# Fitting a helical minibinder to an archaeal exosome protein

The starting design is a 67-residue minibinder with three helices, set against an exosome protein from a Candidatus Woesearchaeota archaeon. Helix 3 lies across the target's β-sheet, helix 2 meets a charged loop, and helix 1 and the C-terminal tail rest along the sheet's rim.

Target sequence, possibly one domain of the protein: MKLAHAILITVFAKEEESLAAVKEGLVALLAFDNPENENIMIEQRIATGFNERRISIFSTKLSKERHTFQFIRRLIGLISKKDMARIRKELESRVDEECNFFLRFEKGPWNEGRKLVLTDSGECYHIRMSVAAFPAKREVALAVLRELL

Starting binder sequence: MTEQDKEIIEKIKIKLLQLKATPTDETVQKIFKRVKRFGGNNPYDEILILLFVVDYLLANGISIELQ

All structures and outcomes here are computed predictions, untested by experiment. Each variant is built on the best design so far and compared with it, and its edits carry forward only where stated.

## The sheet's rim and the charged loop

What do the binder edits Q18L and E65Q do together?

Result: Predicted binding is about the same. In helix 1, Q18 rests against target F50, while leucine only grazes G49 and F50 despite being more hydrophobic. Tail position 65 hardly reaches target I46, with or without its charge.

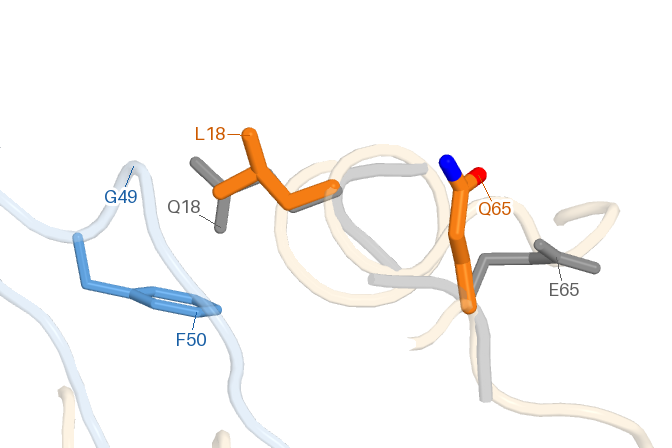
Q18L and E65Q with target G49 and F50, showing old side chains in gray, new ones in orange and target residues in blue. Each close-up shows one of several predicted models, with close polar atoms joined by dashes; only those that persist from model to model count as bonds in the text.

How does A59V, in helix 3, fare?

Result: It makes no clear predicted difference. Valine leans on target R128 just as alanine does. Elsewhere, binder R37 settles against target D96, while binder L58 loses touch with target L8.

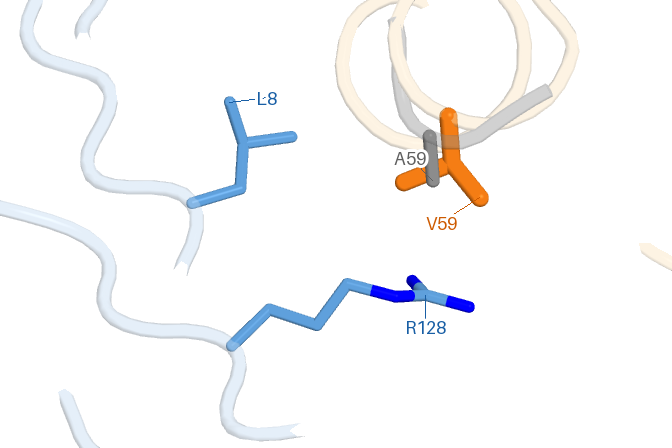
A59V with target L8 and R128.

What happens with F38V, in helix 2?

Result: This is a predicted gain, and F38V carries forward. Valine keeps the ring's contacts with target S93, R94, D96 and F102 and adds V95, while the backbone hydrogen bond to target R104 remains. Binder R34, R37 and N41 pick up contacts, although others go, including the salt bridge from binder K30 to target E98. A smaller side chain may let helix 2 sit more comfortably against the loop.

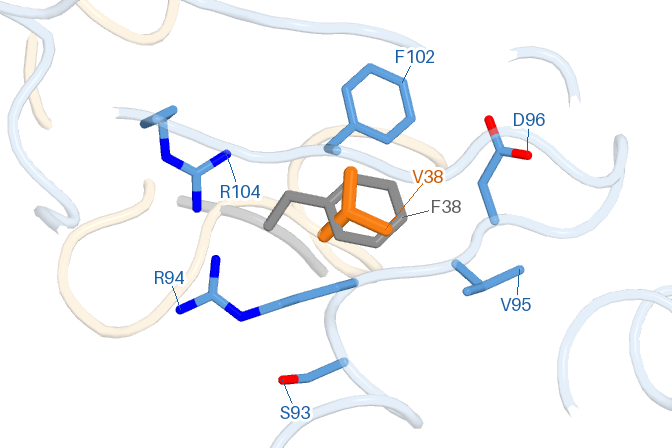
F38V with target S93 to D96, F102 and R104.

What does an aromatic ring do in helix 1, as Q18F?

Result: The prediction stays level. Q18 now only brushes target T48, G49 and F50, whereas phenylalanine lies against these and A47. The contacts do not explain why the fuller packing brings no benefit.

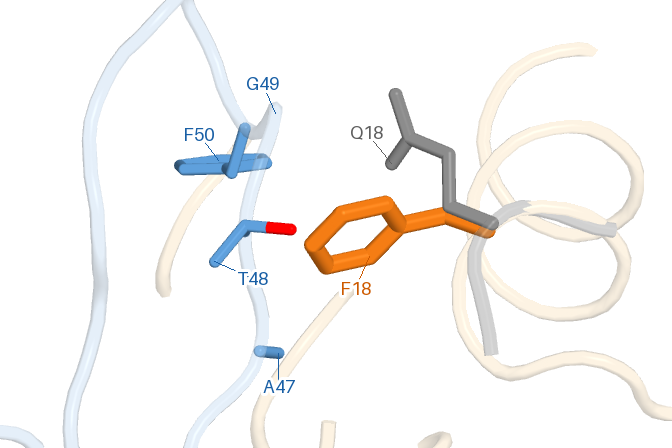
Q18F with target A47, T48, G49 and F50.

## Helix 3 and its flanking loops

How does I47E, early in helix 3, affect the design?

Result: It is expected neither to help nor to hurt. Glutamate keeps isoleucine's contacts with target F12 and G122 and forms a salt bridge with target K14. It also meets the negatively charged target E123, so attraction and repulsion may cancel.

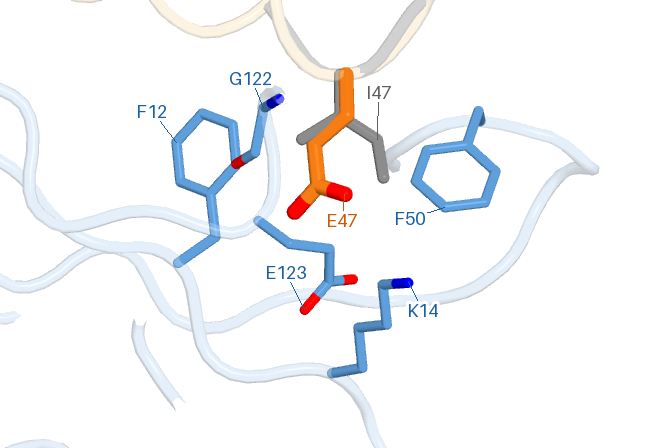
I47E with target F12, K14, F50, G122 and E123.

What about D55P, further along that helix?

Result: The predicted loss is large. D55 forms a salt bridge with target R128, while proline makes no lasting contact. Binder V54 and L58 also part from target F12 and L8, respectively. Proline lacks the backbone NH that a helix needs for hydrogen bonding, so distortion probably compounds the lost charge pair.

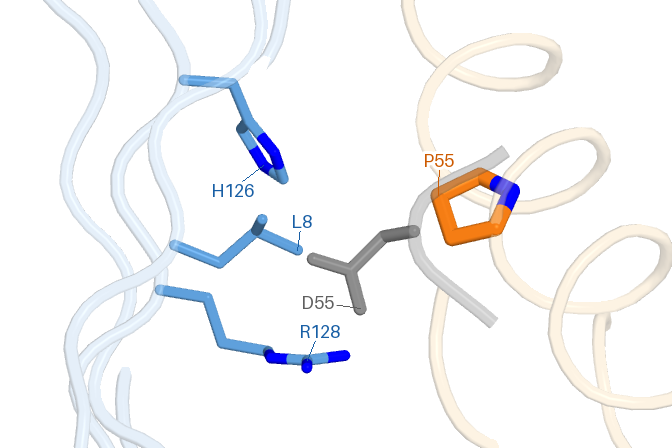
D55P with target L8, H126 and R128.

What comes of the loop edits N41Q and E65G?

Result: Little changes in predicted binding. Glutamine keeps the backbone hydrogen bond to target D120 but lacks the one from asparagine's side chain. Position 65 has no stable target partner before or after.

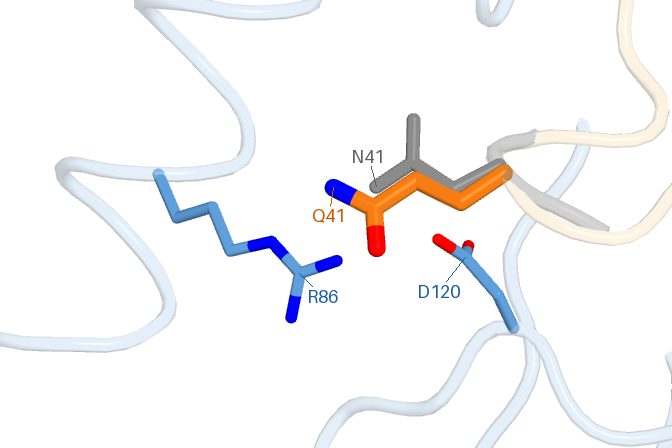
N41Q with target R86 and D120.

How does L58Y, late in helix 3, compare?

Result: This variant is a poorer predicted binder. Tyrosine retains leucine's contact with target L8 and also reaches E43 and S59. The contacts alone do not explain the loss, though a bulky ring with a hydroxyl may fit awkwardly here.

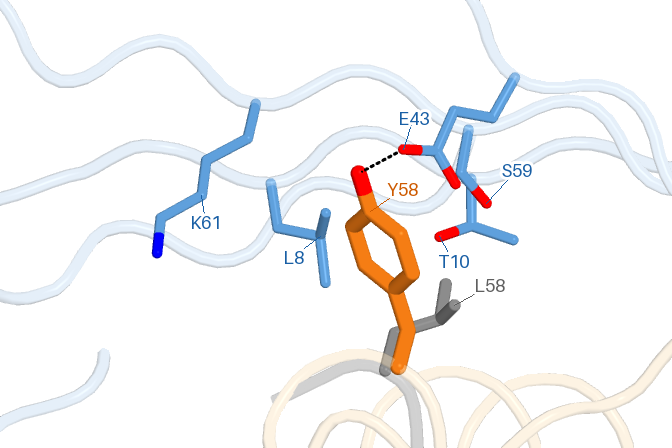
L58Y with target L8, T10, E43, S59 and K61.

What does V54Y do, one turn earlier?

Result: It is expected to hurt. Valine sits against the hydrophobic target residues F12 and I57. Tyrosine keeps I57 but leaves F12, extending to target T10 and R45 and hydrogen bonding with S59. These new contacts apparently cannot replace the compact fit against F12.

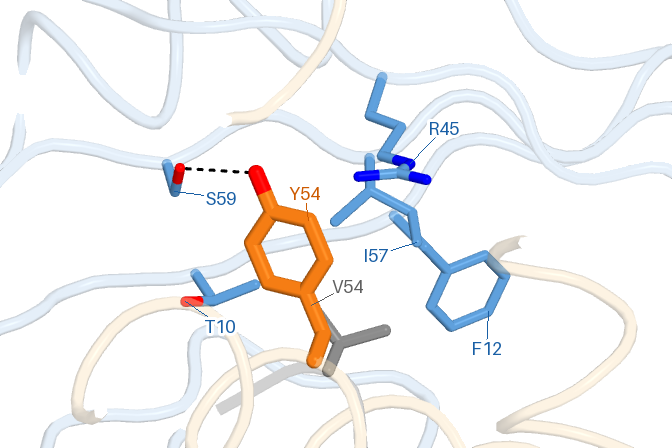
V54Y with target T10, F12, R45, I57 and S59.

What is the effect of I64F, in the tail?

Result: Predicted binding holds steady. Both side chains lie against target R45, and the larger ring finds no new partner.

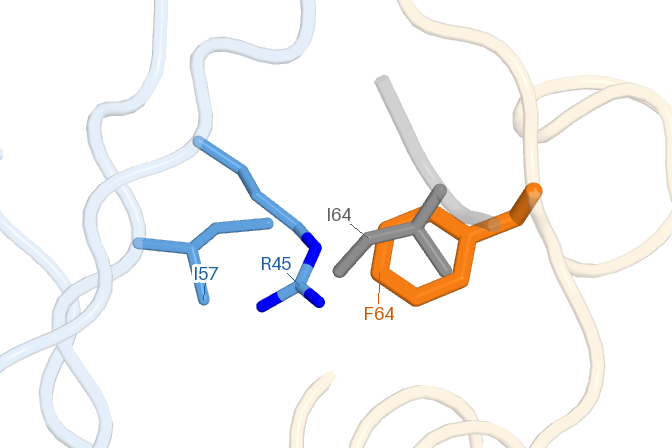
I64F with target R45 and I57.

## The helices across loop and sheet

What happens when V38T puts a hydroxyl in helix 2?

Result: The variant is a comparable predicted binder. Threonine keeps target R94 and F102 and the backbone bond to R104, but gives up packing with S93, V95 and D96. Since it is about as large as valine, size may matter more here than hydrophobicity.

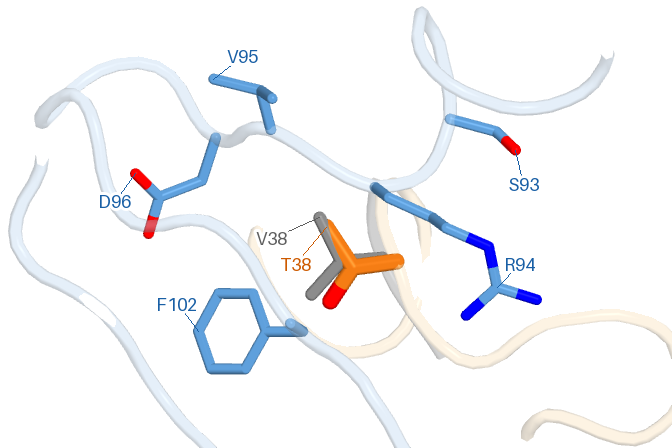
V38T with target S93 to D96 and F102.

How do V54Q and I64F fare as a pair?

Result: They give a predicted loss. Glutamine touches target I57 but loses F12, while position 64 stays on target R45. Because I64F alone is neutral, V54Q is the likely cause. As with tyrosine, leaving the F12 ring seems costly.

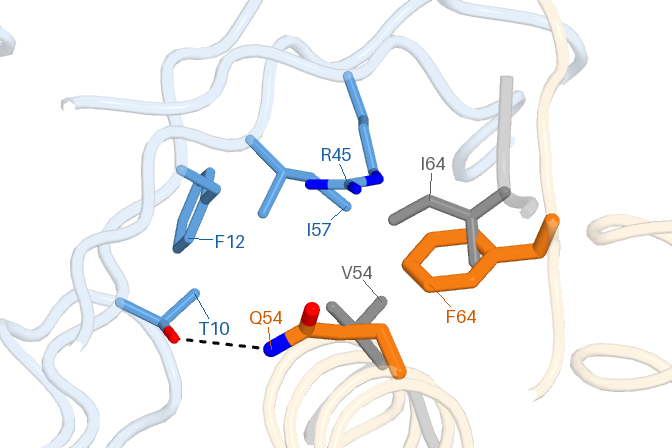
V54Q and I64F with target T10, F12, R45 and I57.

What follows from combining V38N with I47E?

Result: The prediction is essentially unchanged. Asparagine trades valine's packing along the target loop for a hydrogen bond to the S93 backbone, keeping F102 and R104. Binder E47 again sits near target K14 and E123. This supports the idea that position 38 accepts small polar residues.

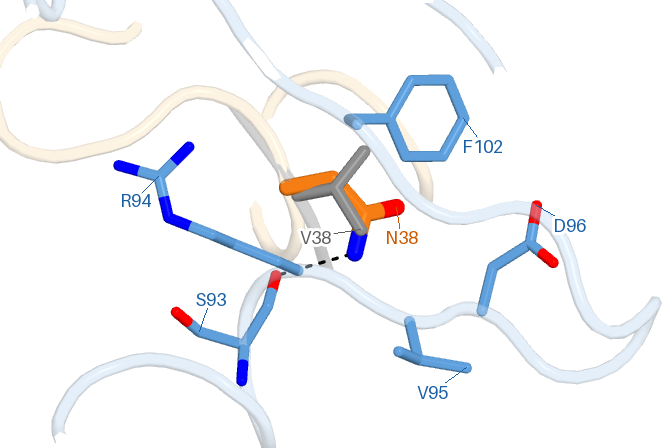
V38N with target S93 to D96 and F102.

What if K15I and R34N remove positive charges from helices 1 and 2?

Result: Neither a gain nor a loss is predicted. Isoleucine rests on target F50 as lysine does. Asparagine gives up arginine's salt bridges with target D96 and E98 and its contact with F102, but hydrogen bonds to D96. It also removes a like charge beside target R128, which may compensate.

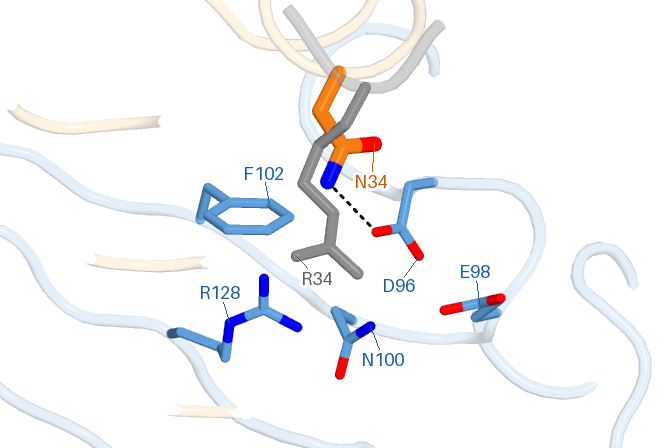
R34N with target D96, E98, N100, F102 and R128.

How does the design respond to R34Y with D55F?

Result: It becomes a far poorer predicted binder. Tyrosine contacts target D96 and F102 and hydrogen bonds to E98, while phenylalanine meets target L8, F102 and R128. The salt bridges at both positions disappear. Neither edit is tested alone, but the variants containing R34N and D55P suggest that losing D55 may matter more.

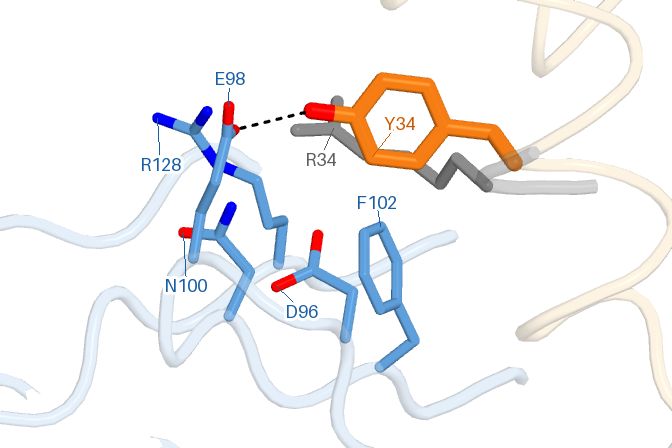
R34Y with target D96, E98, N100, F102 and R128.

What do L48V, in helix 3, and L66N, in the tail, do together?

Result: The pair is expected to help, and both edits carry forward. L48 presses against target R104 and G122, whereas valine only skims that area. Asparagine replaces L66's contact with target A47 by a hydrogen bond to the I46 backbone, and binder Q67 now pairs backbone to backbone with I46 too. The backbone bond to target R104 shifts from binder V38 to G39, while hydrogen bonds involving backbone atoms are lost at target D120 and G122. A better anchored tail or less crowding at position 48 could explain the gain, but the edits' shares cannot be separated.

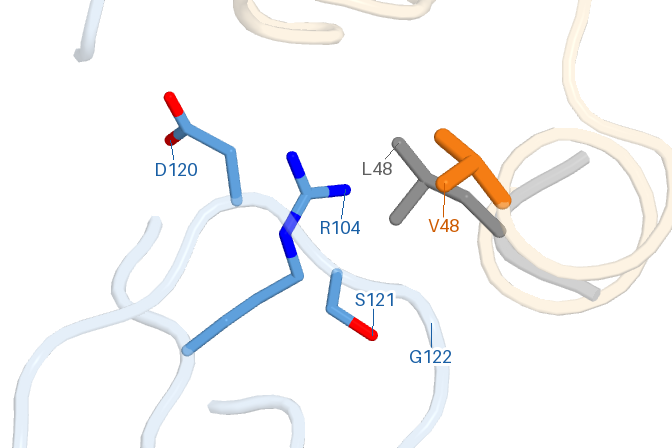
L48V with target R104, D120, S121 and G122.

## The whole interface

The best design overall carries F38V, L48V and L66N. It is a better predicted binder than the starting design, and its interface is modelled with confidence.

Final binder sequence: MTEQDKEIIEKIKIKLLQLKATPTDETVQKIFKRVKRVGGNNPYDEIVILLFVVDYLLANGISIENQ

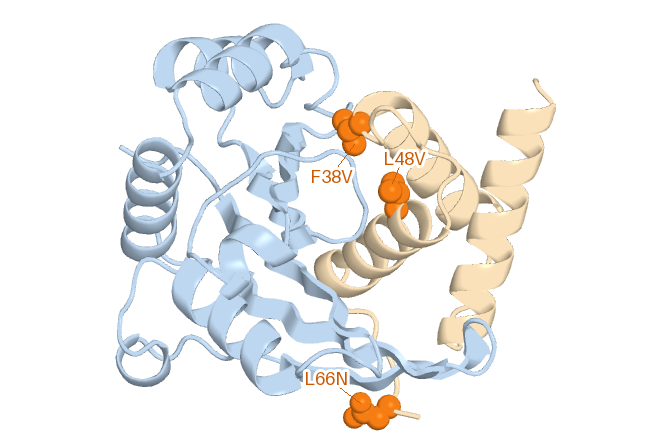
The final complex, with the target in pale blue, the binder in pale orange and side chains that differ from the start as orange spheres.

What does this target want from a binder?

The predictions favor a hydrophobic face on helix 3, where binder I47, L50, L51, F52 and V54 cover the target's sheet around F12, I57 and H126. Beside it, they favor an aspartate at binder position 55, paired with target R128. Binder position 54 does best compact and nonpolar, and leucine is preferred to tyrosine at 58.

At the charged loop, they favor a small residue at binder position 38, with polar ones tolerated. They also favor valine at 48 combined with asparagine at 66, with the tail hydrogen bonding to the backbone of target I46. Binder positions 15, 18, 41, 47, 59, 64 and 65 accept the edits tried without predicted benefit.

The changes to avoid are proline at binder position 55, aromatic rings at 34 and 55 together, tyrosine or glutamine at 54, and tyrosine at 58. Touching more of the target does not by itself improve predicted binding.